The starting design was a nanobody aimed at a kinesin motor domain-containing protein from Gammaproteobacteria, and it sat with its CDR loops along a target helix and its framework against neighbouring loops. All structures and outcomes here come from a structural model and, though plausible, have not been checked by experiment.

Target: MQFILRIRPINHSDLGSECPYLVDEDDYAMYANGLLDDIASEVGVLSVSRSGDSLNIDVDDKIDEKQLKEIVKPYFSNDRFCKYRFVSLDVMS

Starting nanobody: EVQLVESGGGLVQAGESLRLSCAASGSTEGITLMGWYRQPPGKQREGVAAIILEDLIIYAESVKGRFAISKANAKNTVYLQMNSLRPEDTAVYYCKVFKKGASYWGQGTQVTVSS

Predicted structure:
């Protein structure tokens, strides 16, 4: 079963005491590729590929959207707020 | 905060069995995933087995039929029964839980399988 995880770089509205604005596109790409690697290491994830702001995730057929959300949630914790943001997770038909 | 303690690792011969334990302590309410991951020598850490929401059990293809994950809810303990061990199962094995969108990791336990 395939999903698309959409992310975005941080912007001005994301700024806070713990999270200065990140403006460097190379830093974003580096962290987005790190996210790909982290997700690829998870149980039930068969493959992950990234095209810009989209990660295509192929998972074991036993895994649905709710369960995949649980698998990826830790990579959008407060420690990651200064790098990228979650936008959406959708099933591909 | 959750603290995880793994145990049960060791040195065994190919074809033998081991059972790993991971005891979760501290604030354990809201755990949605409990699982085992391993890092083979010189390789990236990889998922082995997990129990996800409402007891869905998933295994890595390489361990299906040989490994079995289970949990004792009253003790917040997850187990990994590893049968028919192979040299390629040699790794540091880590317990992980997801609690309220955050990961917590154990310190790891070494499993070495000699031929």
């Amino acid at each position: 079963m395939q999903f698309i995880l959409r992310i975005r770089p941080i912007n001005h509205s994301d700024l806070g005491s713990e999270c200065p604005y990140l403006v460097d596109e190379d830093d974003y790409a580096m962290y987005a590729n790190g996210l790909l690697d982290d997700i690829a290491s998870e149980v039930g994830v068969l493959s992950v590929s990234r095209s810009g702001d989209s990660l295509n995730i192929d998972v074991d057929d036993k895994i649905d959207e709710k369960q995949l959300k649980e698998i990826v949630k830790p990579y959008f914790s407060n420690d990651r707020f200064c790098k990228y943001r979650f936008v959406s997770l959708d099933v591909m038909s | 905060e959750v603290q995880l303690v793994e145990s049960g690792g060791g040195l065994v011969q190919a074809g033998e069995s081991l059972r790993l334990s991971c005891a979760a302590s501290g604030s354990t309410e809201g755990i949605t995933l409990m699982g085992w991951y391993r890092q083979p020598p010189g390789k990236q850490r990889e998922g082995v087995a997990a129990i996800i929401l409402e007891d869905l059990i998933i295994y890595a293809e390489s361990v299906k039929g040989r490994f079995a994950i289970s949990k004792a809810n009253a003790k917040n303990t997850v187990y990994l029964q590893m049968n028919s061990l192979r040299p390629e199962d040699t790794a540091v094995y880590y317990c992980k839980v997801f609690k309220k969108g955050a990961s917590y990791w154990g310190q790891g336990t070494q499993v070495t399988v000699s031929s």

Numbering is sequential along each chain, not by an antibody scheme. In CDR1, T32 hydrogen-bonded to target E70 and L33 lay against I71. CDR2's A50, I52, L53, L56 and I58 covered target V43 and the stretch from K62 to I71, while CDR3's F98 rested on E70 and P74. Binder Y37 and K96 engaged target E42, the G47 backbone bonded to that of target S41, and binder K64 paired with target D60.

The first step, L56D+S103F, reduced predicted binding. D56 traded leucine's nonpolar contact with target K62 and Q67 for a hydrogen bond to Q67, while F103 in CDR3 settled against P74 and Y75. Binder K96 gained a hydrogen bond to Y75, but T32 fitted less closely against E70. Stripping water from an aspartate may have cost more than the new contacts repaid.

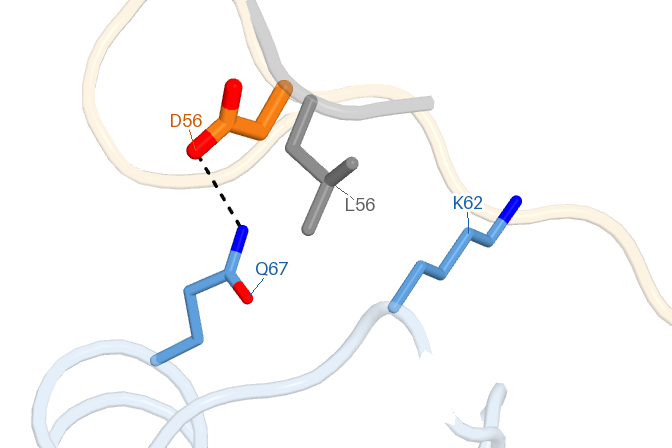
L56D is shown beside target K62 and Q67, with the old side chain gray, the new one orange and target residues blue. Throughout, dashed lines are the polar contacts of just the one model drawn; some don't hold up in repeat predictions, and the text doesn't count them.

With L56Y+G101R, predicted binding fell sharply, and the model could not place the nanobody reliably. L56 had lain against target K62 and Q67, and G101 had only grazed S77. Both changes added bulk, but neither could be singled out.

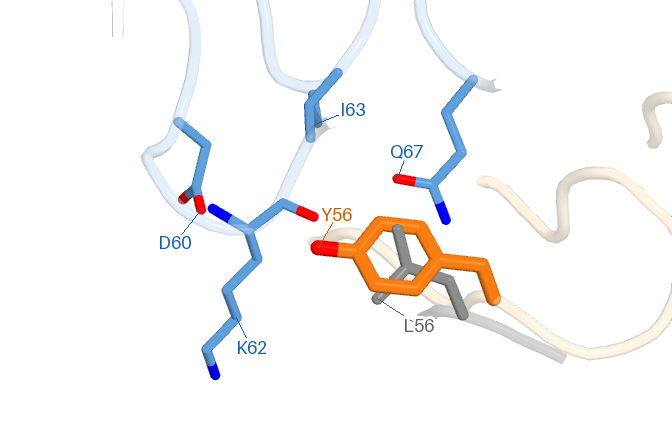
L56Y is shown with target D60, K62, I63 and Q67.

I58V+F98V greatly improved predicted binding and became the running best. V58 kept target V43 and I63 but let go of K62, and V98 kept P74 but left E70. Each retained its hydrophobic partners and shed a charged one, which may have allowed a more comfortable fit, though their shares of the gain are unknown.

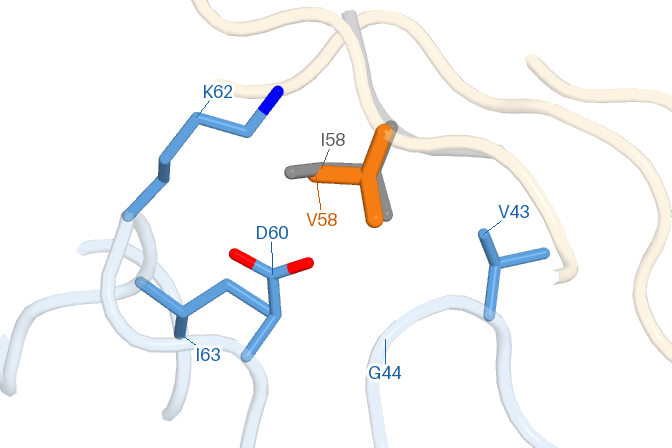
I58V is shown with target V43, G44, D60, K62 and I63.

Next came A102P, and predicted binding was reduced. The CDR3 alanine had brushed target P74, whereas proline leaned on S77. The new contact did not explain the loss; proline's backbone restriction may have.

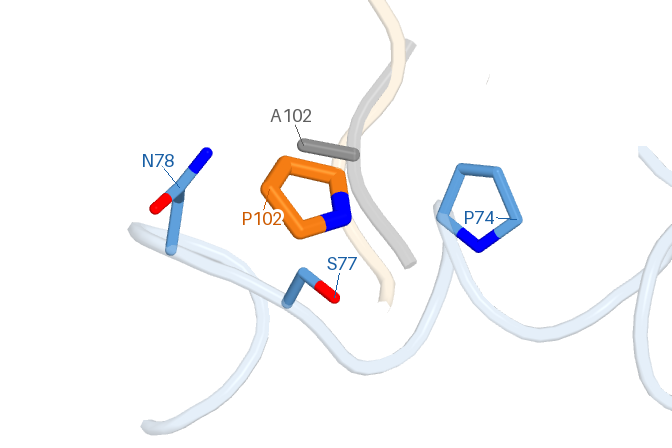
A102P is shown with target P74, S77 and N78.

G101S also reduced predicted binding. Glycine had skimmed target K73, P74 and S77; serine pressed against K73, and binder S103 lost its contact with P74. Even a small side chain here may have displaced the loop.

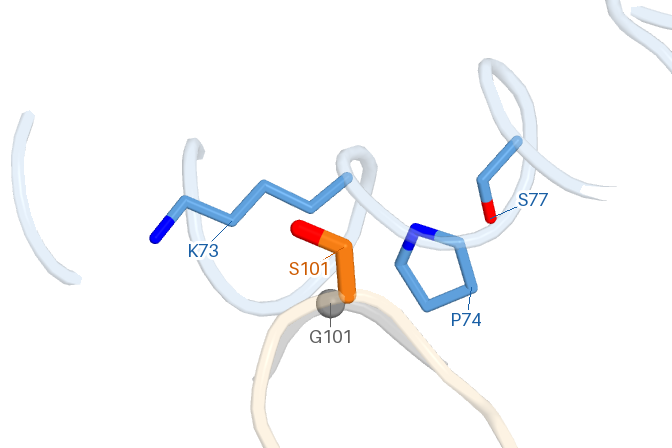
G101S is shown with target K73, P74 and S77.

L53F+G101S brought a large reduction in predicted binding, leaving no trustworthy placement. Since G101S alone had done less harm, phenylalanine probably added to it, perhaps being too large for leucine's seat among target K66, Q67 and E70.

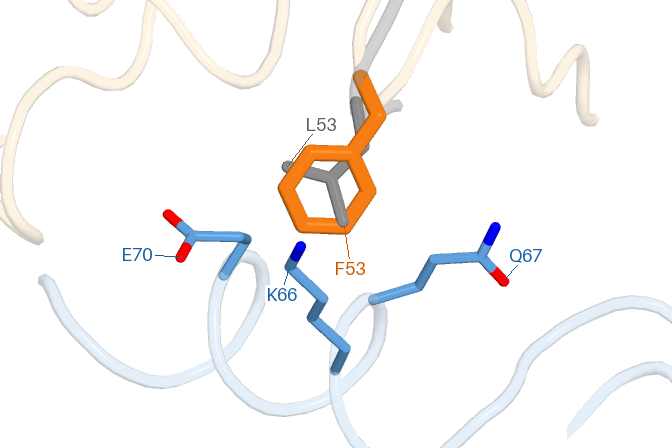
L53F is shown by target K66, Q67 and E70, with the variant laid onto the earlier design's pose.

After T32I+L53I, predicted binding was again much reduced. I32 still touched target E70 but could not hydrogen-bond to it. I53 gained a backbone hydrogen bond to Q67 while giving up leucine's snug fit on the helix, and binder L33 came off I71. Both loops seemed less well seated.

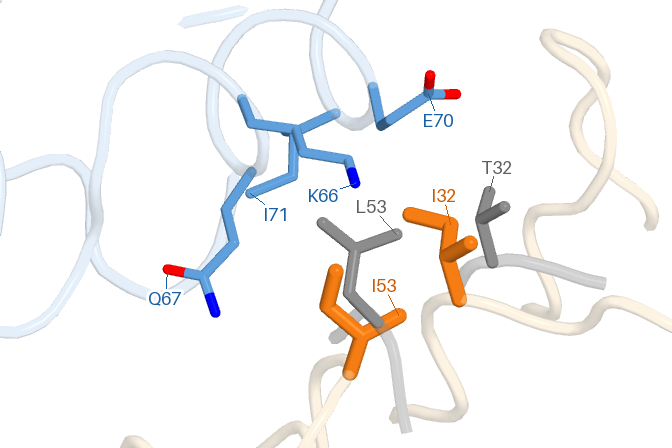
L53I and T32I are shown with target K66, Q67, E70 and I71.

S103R reduced predicted binding. Arginine extended serine's contact with target P74 to Y75, but came close to target R80, and repulsion between the positive charges plausibly outweighed the extra surface.

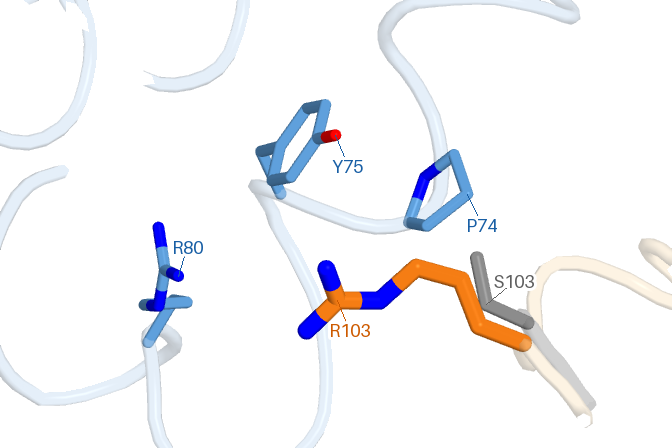
S103R is shown with target P74, Y75 and R80.

The following step, L53V, improved predicted binding and was carried forward. Valine kept leucine's contacts with target K66, Q67 and E70 and added a backbone hydrogen bond to Q67. Binder E54 formed a salt bridge with K66, although it also approached the like-charged target D64. The shorter side chain probably let CDR2 draw closer to the helix.

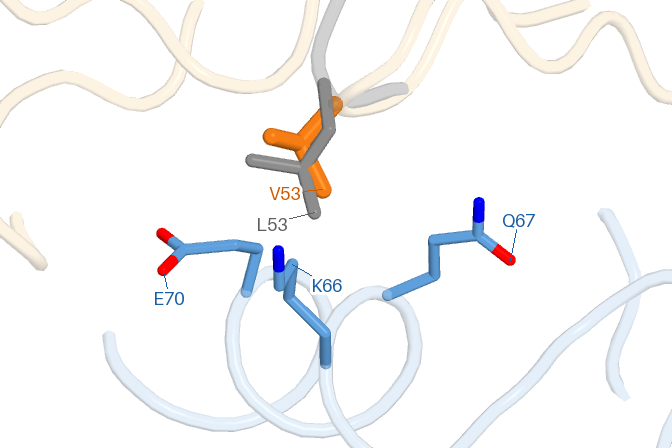
L53V is shown with target K66, Q67 and E70.

For A50K+Y59W, predicted binding was heavily reduced and the binding position became uncertain. In CDR2, A50 had sat against target V43, which Y59 scarcely reached. A long, charged lysine would suit that hydrophobic spot poorly, though tryptophan could also have contributed.

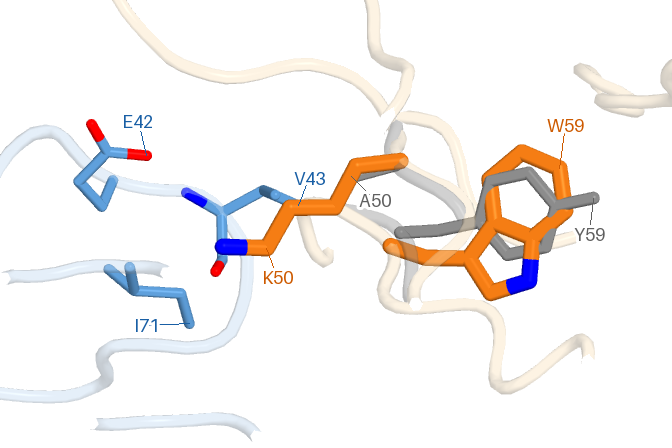
A50K and Y59W are shown by target E42, V43 and I71, with the variant laid onto the earlier design's pose.

L56V+A102L improved predicted binding, giving a new running best. V56 stayed against target K62 and Q67 but dropped the contact with I63 that leucine had by then acquired. L102 brushed S77 and N78 as well as P74. These small differences did not clearly account for the gain.

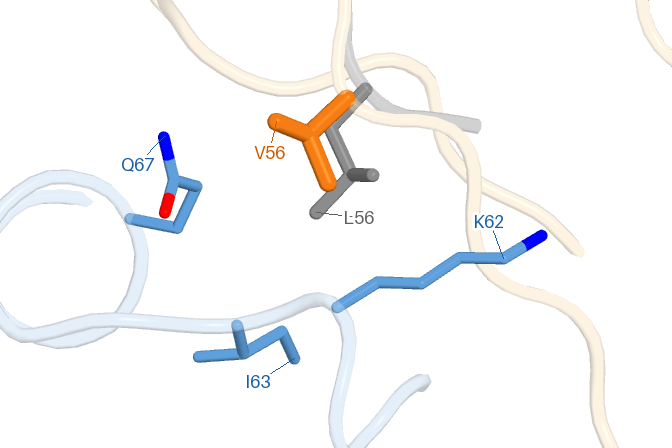
L56V is shown with target K62, I63 and Q67.

I52T+I57M reduced predicted binding steeply. I52 had nestled against target Q67 and I71, but threonine hardly reached Q67, while position 57 stayed at the fringe of K62. Binder L33 also lost I71, and V53 lost K66 and its backbone bond to Q67. Removing the hydrophobic support at 52 was the likelier cause, although it was not tested alone.

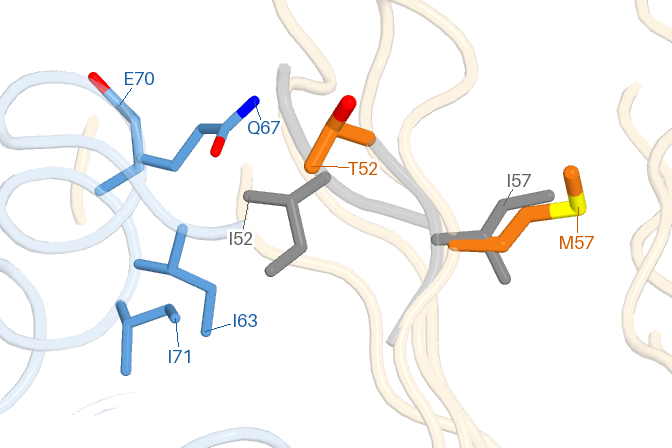
I52T and I57M are shown with target I63, Q67, E70 and I71.

T32K left predicted binding essentially unchanged and was not kept. Lysine lay against target E70 without threonine's hydrogen bond, so that bond appeared dispensable, at least with a positive side chain near the glutamate.

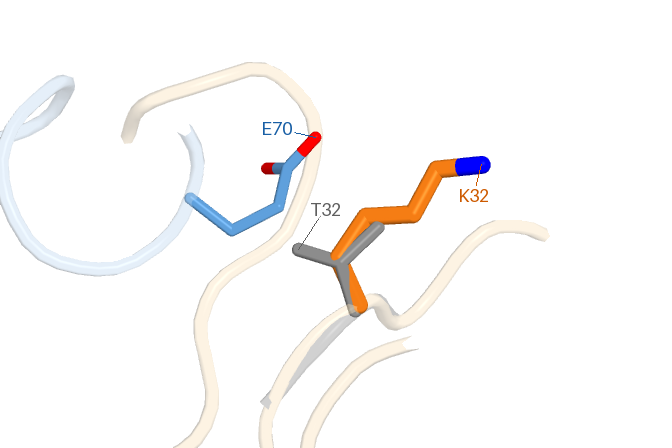
T32K is shown with target E70.

L102V made no appreciable difference to predicted binding, and leucine stayed. Its light contacts with target P74, S77 and N78 shrank to a graze of N78, consistent with a peripheral position.

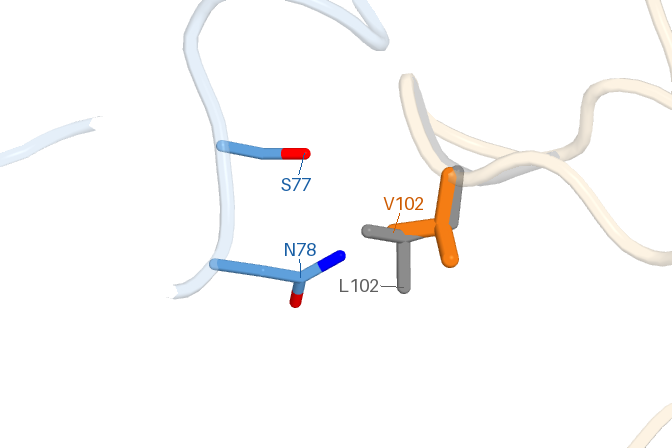
L102V is shown with target S77 and N78.

Under T32I+V56G, predicted binding was greatly reduced. I32 again touched target E70 without a hydrogen bond, and glycine abandoned valine's hold on K62 and Q67. Binder I52 slipped from I71, and V53 lost K66 and its bond to Q67. CDR2 may have loosened without a side chain at 56, but T32I had now featured in two large losses and could not be cleared.

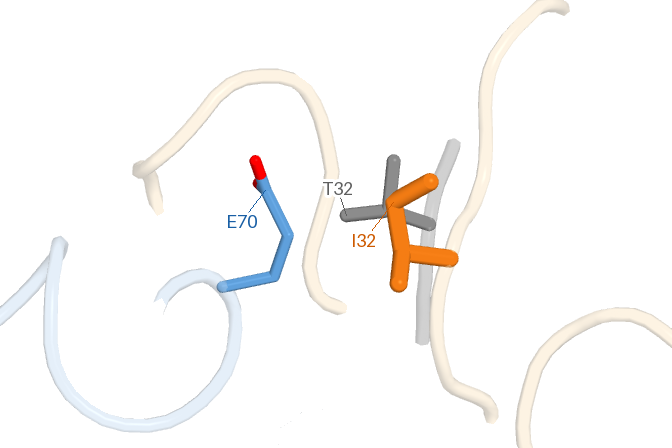
T32I is shown with target E70.

T32S+S103A left predicted binding about the same and was not adopted. Serine preserved threonine's contact and hydrogen bond with target E70. A103 sat more closely on P74 than serine had, while binder A50 lost V43, so gains and losses may have cancelled.

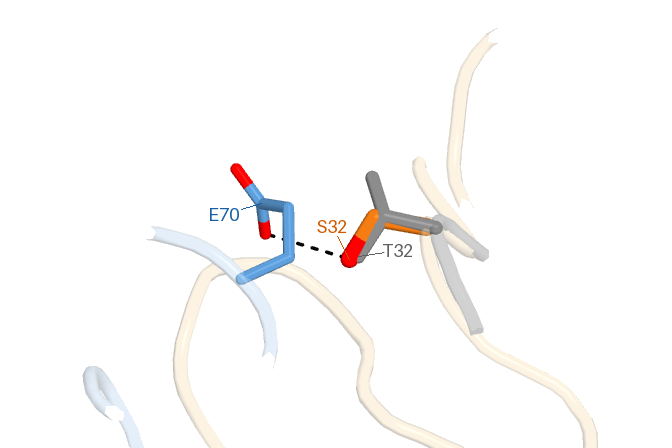
T32S is shown with target E70.

The best design overall carried L53V+L56V+I58V+F98V+A102L. Its predicted binding was much improved over the start, and its interface was modelled with confidence.

Final nanobody: EVQLVESGGGLVQAGESLRLSCAASGSTEGITLMGWYRQPPGKQREGVAAIIVEDVIVYAESVKGRFAISKANAKNTVYLQMNSLRPEDTAVYYCKVVKKGLSYWGQGTQVTVSS

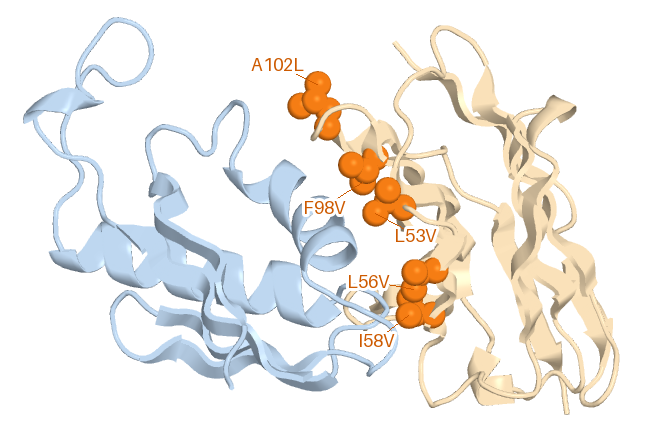
The whole final complex is shown with the target pale blue, the binder pale orange and side chains that differ from the start as orange spheres.

For this target, the predictions favor compact hydrophobic side chains: valine at binder 53 against K66, Q67 and E70, at 56 against K62 and Q67, at 58 against V43 and I63, and at 98 against P74. Only the valine at 53 was tested alone. They favor keeping L33 and I52 over target I71, a small residue at 50 by V43, and glycine at 101. Polar anchors surrounded this core, with binder Y37 and K96 on target E42, G47 on S41, E54 on K66 and K64 on D60. Position 32 accepted threonine, serine or lysine beside E70, and 102 accepted leucine or valine.

The predictions argue against proline at 102, serine at 101 and arginine at 103 near target R80. On the weaker evidence of paired changes, they also discourage aromatics at 53 or 56, isoleucine at 32 or 53, lysine at 50, threonine at 52, and aspartate or glycine at 56.